Interviewer: A leucine on the target, a chordate glutathione transferase, lies between our minibinder's loop and its third helix.

The target is MLQVYLDLMSQPCRALHILLTCTGIPHQVRTVALRKGEHRTAEFTELNPMNRVPVVVEDGFTLTESDAILKYLVTKYNVPEHWYPRQPERRARVDEYTAWHHSNTRPHAARVFILEVLLPAQTGSPVDQDRLTRALAQLEDTLDRLENMFLRRQPFLCGDDVSVADLLAVCELMQPLGGDRDVLKDRPQLRRWRSRVQAAAGDAFDRAHAVLYALRDRRRARL

The starting binder is MSREKIERIMRALRRRFLAGIFGDPVEPDEDGITPATLKEGLKDPEVFDLVMELNIEVLSQSR

Predicted structure:
Amino acid sequence: MLQVYLDLMSQPCRALHILLTCTGIPHQVRTVALRKGEHRTAEFTELNPMNRVPVVVEDGFTLTESDAILKYLVTKYNVPEHWYPRQPERRARVDEYTAWHHSNTRPHAARVFILEVLLPAQTGSPVDQDRLTRALAQLEDTLDRLENMFLRRQPFLCGDDVSVADLLAVCELMQPLGGDRDVLKDRPQLRRWRSRVQAAAGDAFDRAHAVLYALRDRRRARL
Amino acid sequence: MSREKIERIMRALRRRFLAGIFGDPVEPDEDGITPATLKEGLKDPEVFDLVMELNIEVLSQSR
């Protein structure tokens, strides 16, 4: 049975968990608590020497890298092909986004969370407002590109139906919510896109985000 | 900042990723890196960039 090592605080782990849940791929979740250092244990290091989540294991085959994992699972399992299309031009659009997001959506959304939530927690210091302002400006440019390059005249990032690119993107853009920041609040086109992705994922979307919602709620109650 | 101190900071961060985000106490690590040590180190732009890269990598499986 497919073993899935993840921590739902990690954005790609949420994308993976959503795919597995909404497609019904049989699996077992193995929680790896990043905040307890479980990704650094000798046992986990033997499994993945890079000490990163997510990792999947089945029948002696171990695979890392969330983009590769998602694409592999759609290819291997009998799930709707729109998640990773077989038609070359449509597949190429998904691959275009997943190549692009490594320098764009992923780091730019993560920086906001890191500056607003993680570094203050690690240092005991207040948020560095100048760095946060610059990170938000960089994210705004990325959001413009998502709207004007990927969502131009189509409902999803890569075509007429939802794909793994949408799951990866939406989970990255949710991350600043851990600091009670919805980066899409002034972006009705992207909010409609997020709603379409959430509808396609069903109940799996909120289940995967429960830990992030808990962090947001704790932030709202903070002393 | 010396390369040795930068390496100690990076090892500490790798061991205690996401520490404190839910309000739990952040304990000193095995290399003696405290919140105060990290705060001081982050004033160095090179250290800041390395810490940001590490946090993105661990959080997002990014390179």

Designer: That is target L118, part of a hydrophobic helical face. All structures and binding effects here are computed, not measured.

Interviewer: Binder N55 touches target I114 and L118, and I56 touches target P107. Does N55W/I56L hurt binding?

Designer: No, predicted binding is essentially unchanged, so the start remains our template, the best design so far. W55 also reaches target L119 and Q122, and L56 adds target A110, R111 and I114, without evident benefit.

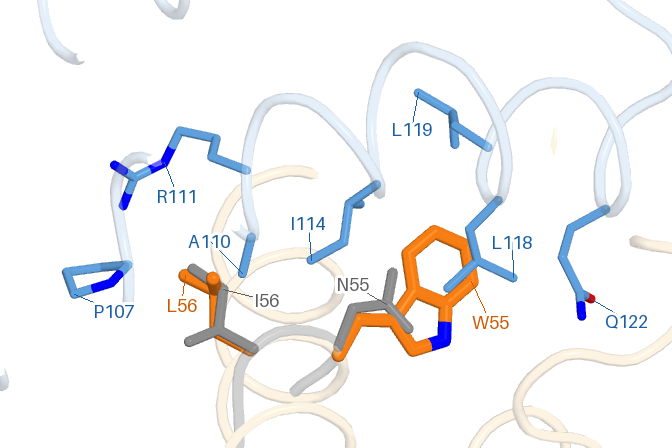
N55W/I56L near target P107, I114 and L118, with old side chains gray, new ones orange and target residues blue. Only one of the repeated predictions is pictured each time, with dashes for its possible hydrogen bonds; the text goes by what most predictions agree on, which may be fewer bonds.

Interviewer: F17 contacts target L34, R35 and L118, and L59 contacts target S10, Q11 and F113. Is F17P/L59N an improvement or a regression?

Designer: A predicted improvement, and the new template. P17 rests against target L34 and H39, while N59 keeps only the backbone hydrogen bond to S10. Proline may stiffen the loop, but neither mutation is tested alone.

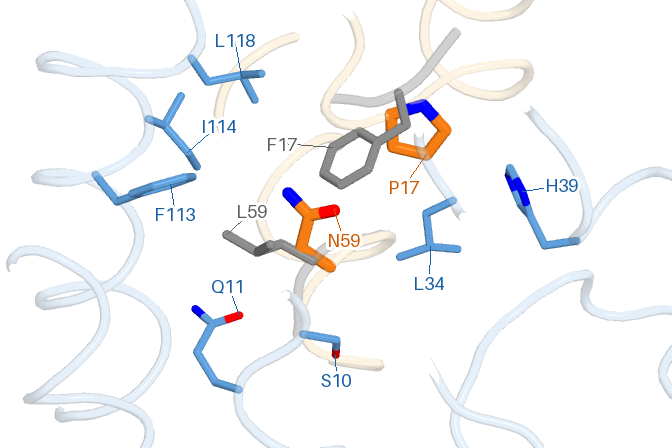
F17P/L59N near target S10, L34, H39 and F113.

Interviewer: P35 and K39 touch target T123, with K39 also reaching target S125. What is P35M/K39P likely to do?

Designer: Likely diminish binding greatly, so the template stays. No reliable bound arrangement emerges; proline within the second helix may disrupt it.

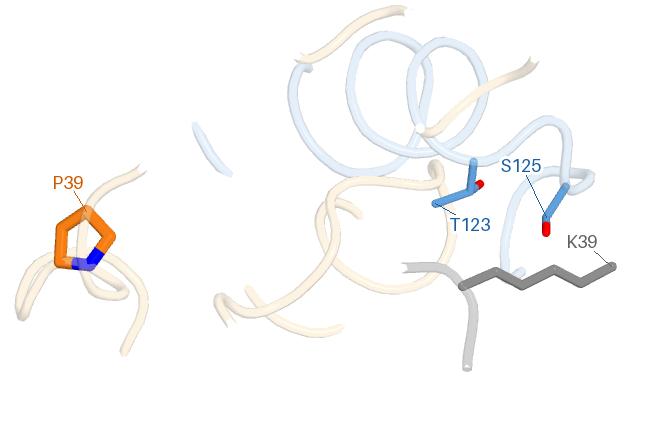
K39P, laid onto the earlier design's pose, near target T123 and S125.

Interviewer: L13 grazes target Q122, F22 contacts target M9, V211, L215 and R218, and M52 covers target R111, I114 and L115. Does L13R/F22E/M52S hurt?

Designer: Yes, predicted binding suffers badly, and the variant is dropped. Its placement is uncertain, perhaps because several hydrophobic side chains turn polar together.

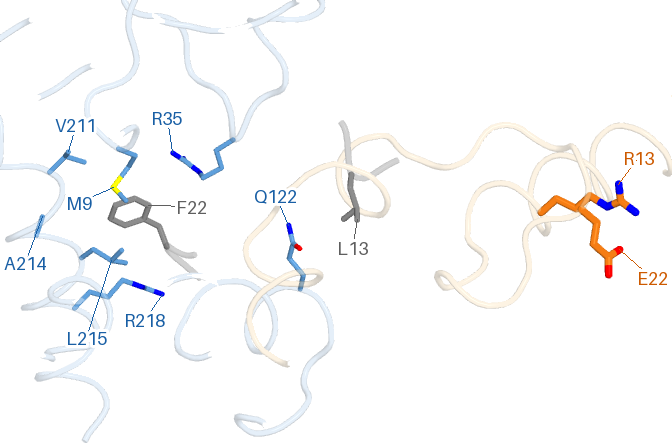
L13R/F22E near target M9, Q122 and L215.

Interviewer: The next round pairs that F22 mutation with one at R8, which has no lasting target contact. Is R8K/F22E an improvement or a regression?

Designer: Neither; it is predicted on par, and the template stands. K8 stays free, while E22 forms a salt bridge with target R35, possibly offsetting lost packing. F22E alone therefore seems unlikely to explain the previous round.

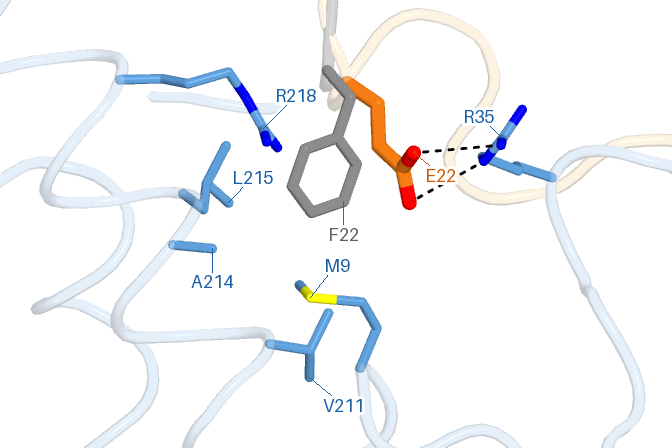
F22E near target M9, R35 and L215.

Interviewer: I21 touches target M9, V117 and L118, L38 meets target T123, and F48 meets target L115, L119 and R131. What should I21M/L38Y/F48I do?

Designer: Likely weaken binding sharply, so it is set aside. Reshaping these side chains may spoil the fit, but there is no trustworthy pose to show how.

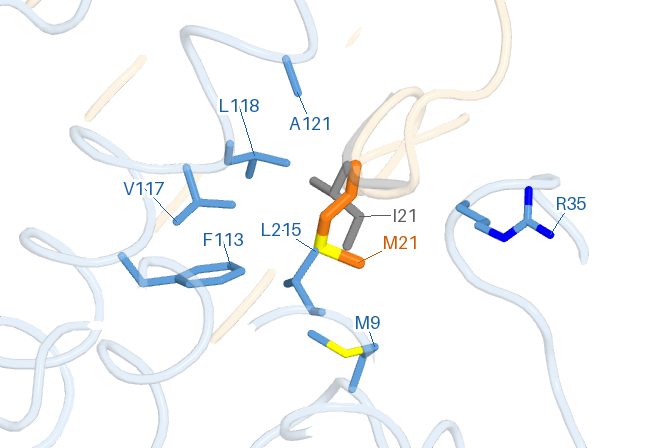
I21M near target M9, V117 and L118.

Interviewer: A19's backbone hydrogen-bonds to target Q122, and M52 still covers target R111, I114 and L115. Does A19S/M52F hurt?

Designer: Yes, severely in the prediction, and the template stays. S19 only brushes Q122, and F52 keeps methionine's partners, while binder K39, L42 and N59 lose contacts. The rigid ring may displace the binder, though the serine could also be responsible.

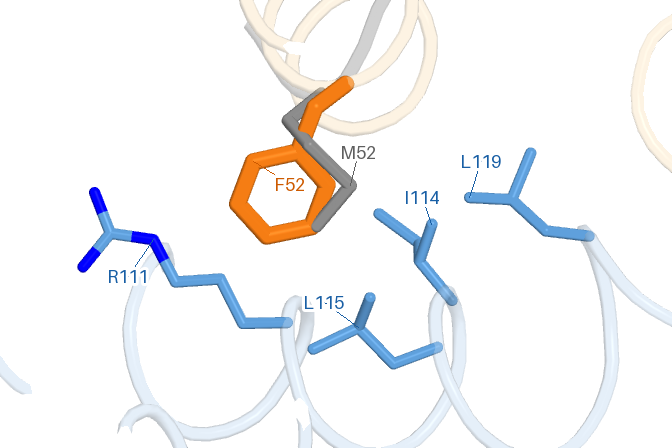
M52F near target R111, I114 and L115.

Interviewer: L18 lies against target M9, L34 and R35, and D24 forms a salt bridge with that arginine. Is L18Y/D24E a gain or a loss?

Designer: Neither, as modelled, so it is not kept. Y18 hydrogen-bonds to M9's backbone and reaches target F113, but E24 loses the bridge. These changes may cancel.

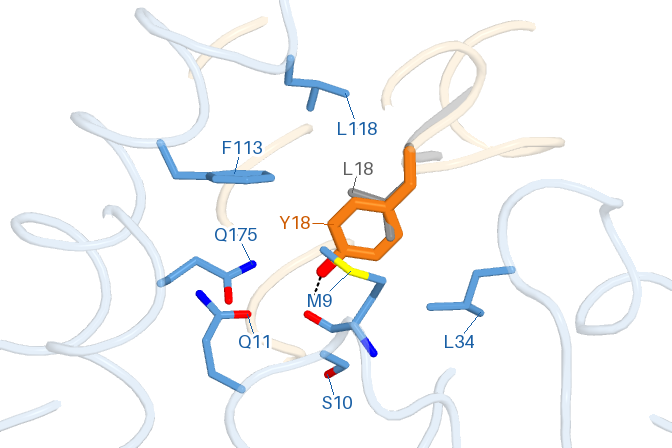
L18Y near target M9, L34 and F113.

Interviewer: N55 touches target I114 and L118, and N59's backbone bonds to target S10. What is N55Q/N59L likely to do?

Designer: Likely enhance binding, and it becomes the template. Q55 keeps its packing and adds a hydrogen bond to target Q122, while the restored L59 meets target F113 and I114. Longer reach and hydrophobic burial may both contribute.

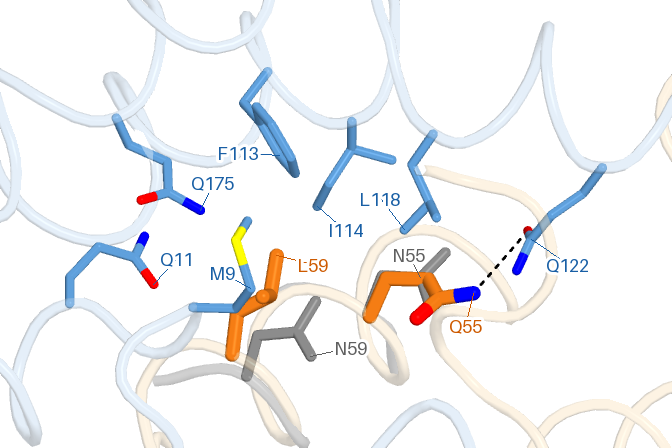
N55Q/N59L near target F113, I114 and Q122.

Interviewer: L13 skims target Q122, Q55 bonds to it, and L42 touches target L119. Does L13K/L42A/Q55N hurt?

Designer: Yes, expected binding falls steeply, so the template holds. K13 gains a hydrogen bond to Q122, but N55 loses its own and A42 leaves L119. Earlier templates tolerate asparagine, so I suspect the replaced leucines contribute.

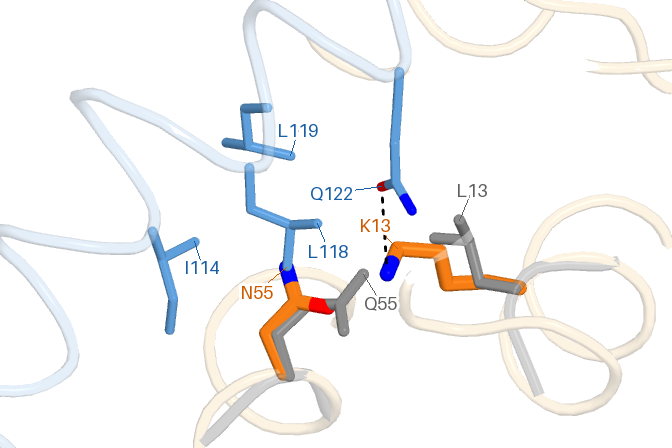
L13K/Q55N near target I114, L118 and Q122.

Interviewer: F48 rests on target L115 and R131, and E57 pairs with target R52. Is F48I/E57V an improvement or a regression?

Designer: A predicted regression, and it is dropped. I48 trades L115 for target L119, while V57 touches R52 without balancing its charge. Losing either the ring or the salt bridge could be the cost.

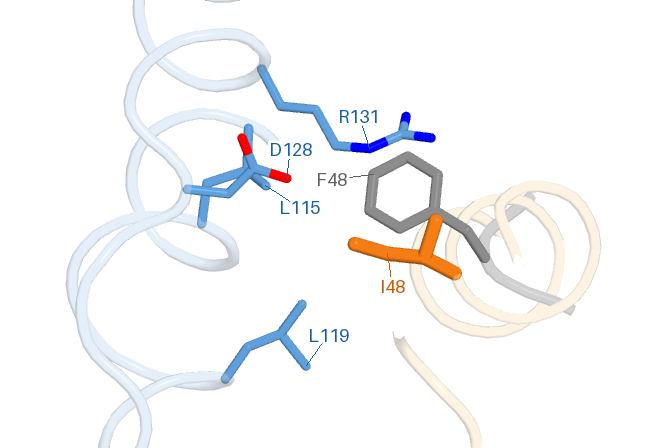
F48I near target L115, L119 and R131.

Interviewer: R16 touches target K36, and P17 contacts target H39 and Q122. What should R16K/P17E do?

Designer: Likely reduce binding greatly, leaving the template unchanged. E17 gains a hydrogen bond to H39 and a salt bridge with target R40, but K16 leaves K36. That loss, or a looser loop without proline, may outweigh the gains.

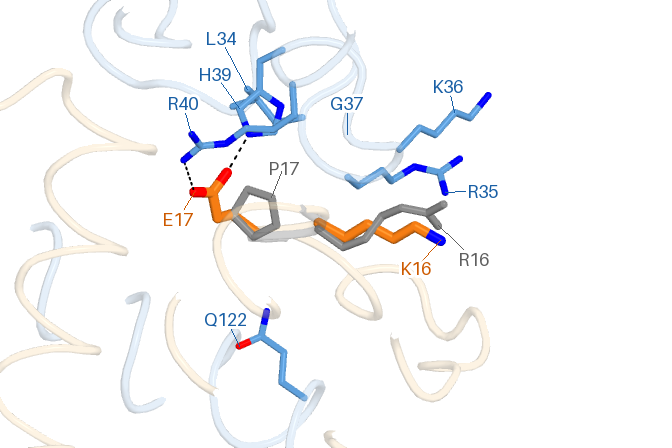
R16K/P17E near target K36, H39 and R40.

Interviewer: D24 now only grazes target R35, while Q61 touches target R52 and E65 and bonds to the backbone of target P54 and S66. Does D24E/Q61G hurt?

Designer: No, it is predicted to help, and it is carried forward. Both new residues make only faint contact, and although binder F22 gains R35, the contacts don't explain the improvement.

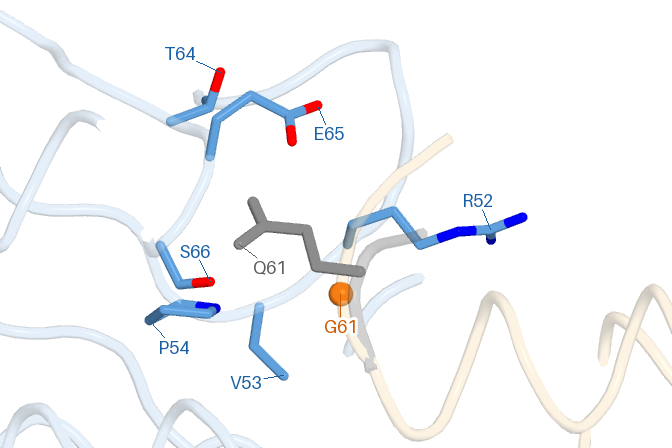
Q61G near target R52, P54, E65 and S66.

Interviewer: L59 contacts target S10, F113 and I114, S60 touches target R106, and G61 skims target R52 and V53. Is L59Q/S60Q/G61W a gain or a loss?

Designer: A large predicted loss, so the template remains. W61 settles against target S10, L34, R52 and V53, and Q60 keeps R106, but Q59 loses S10 and F113. An earlier template has polar N59, so crowding by the larger residues may matter more than polarity.

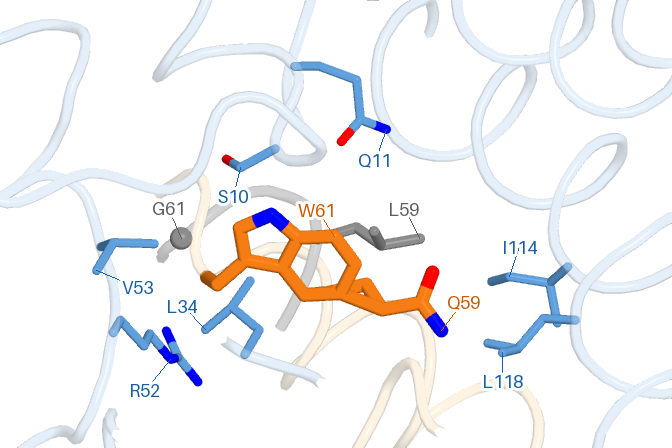
L59Q/G61W near target S10, R52, V53 and I114.

Interviewer: I6 has no lasting target contact, L13 brushes target Q122, and M52 covers target R111, I114 and L115. What is I6T/L13I/M52V likely to do?

Designer: Likely enhance binding, making it the template. T6 stays off the interface, I13 still brushes Q122, and V52 keeps only I114. Binder R16 and P17 gain packing, so a compact valine may let the binder settle differently, though its effect is not isolated.

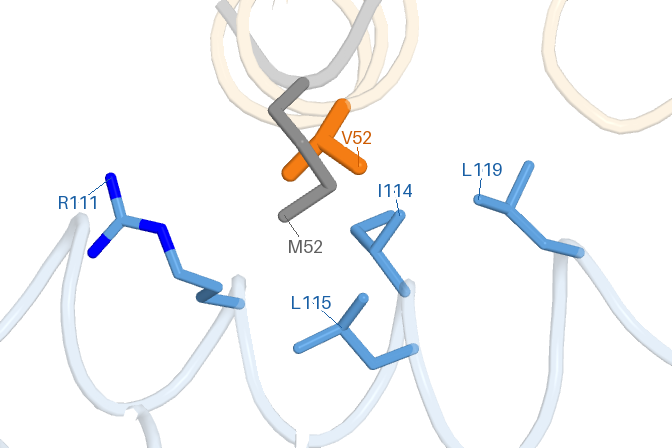
M52V near target R111, I114 and L115.

Interviewer: Which design is best overall?

Designer: This template, carrying I6T/L13I/F17P/D24E/M52V/N55Q/Q61G. It is predicted to bind far better than the start, with a confidently modelled interface.

Its sequence is MSREKTERIMRAIRRRPLAGIFGEPVEPDEDGITPATLKEGLKDPEVFDLVVELQIEVLSGSR

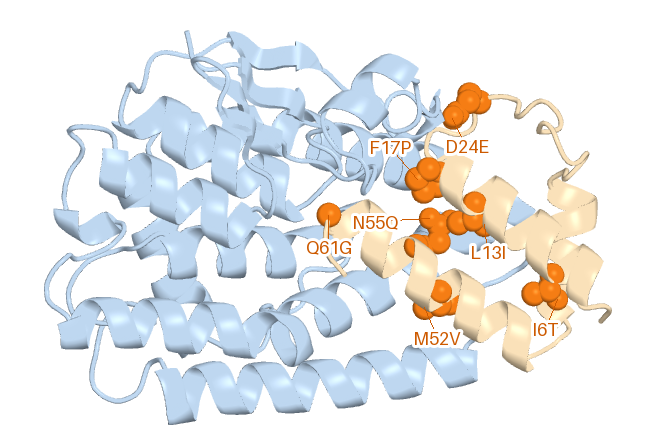
The final complex, with the target pale blue, the binder pale orange and side chains that differ from the start as orange spheres.

Interviewer: What does this target want from a binder?

Designer: The predictions favor hydrophobic cover along the target helix from F113 to L119, supplied by binder I21, L42, F48, a compact V52 and L59. In the binder's loop they favor P17 beside target L34 and H39, with L18 and F22 against target M9 and R35, although tyrosine at 18 and glutamate at 22 appear tolerated.

Around that core, they favor Q55 reaching target Q122, acidic E57 facing target R52, and a small residue at 61. They disfavor combinations that put proline at 39, remove it from 17, shorten L42, replace F48 with isoleucine, or place bulky rings at 52 or 61. Because the mutations come in groups, each preference remains an inference.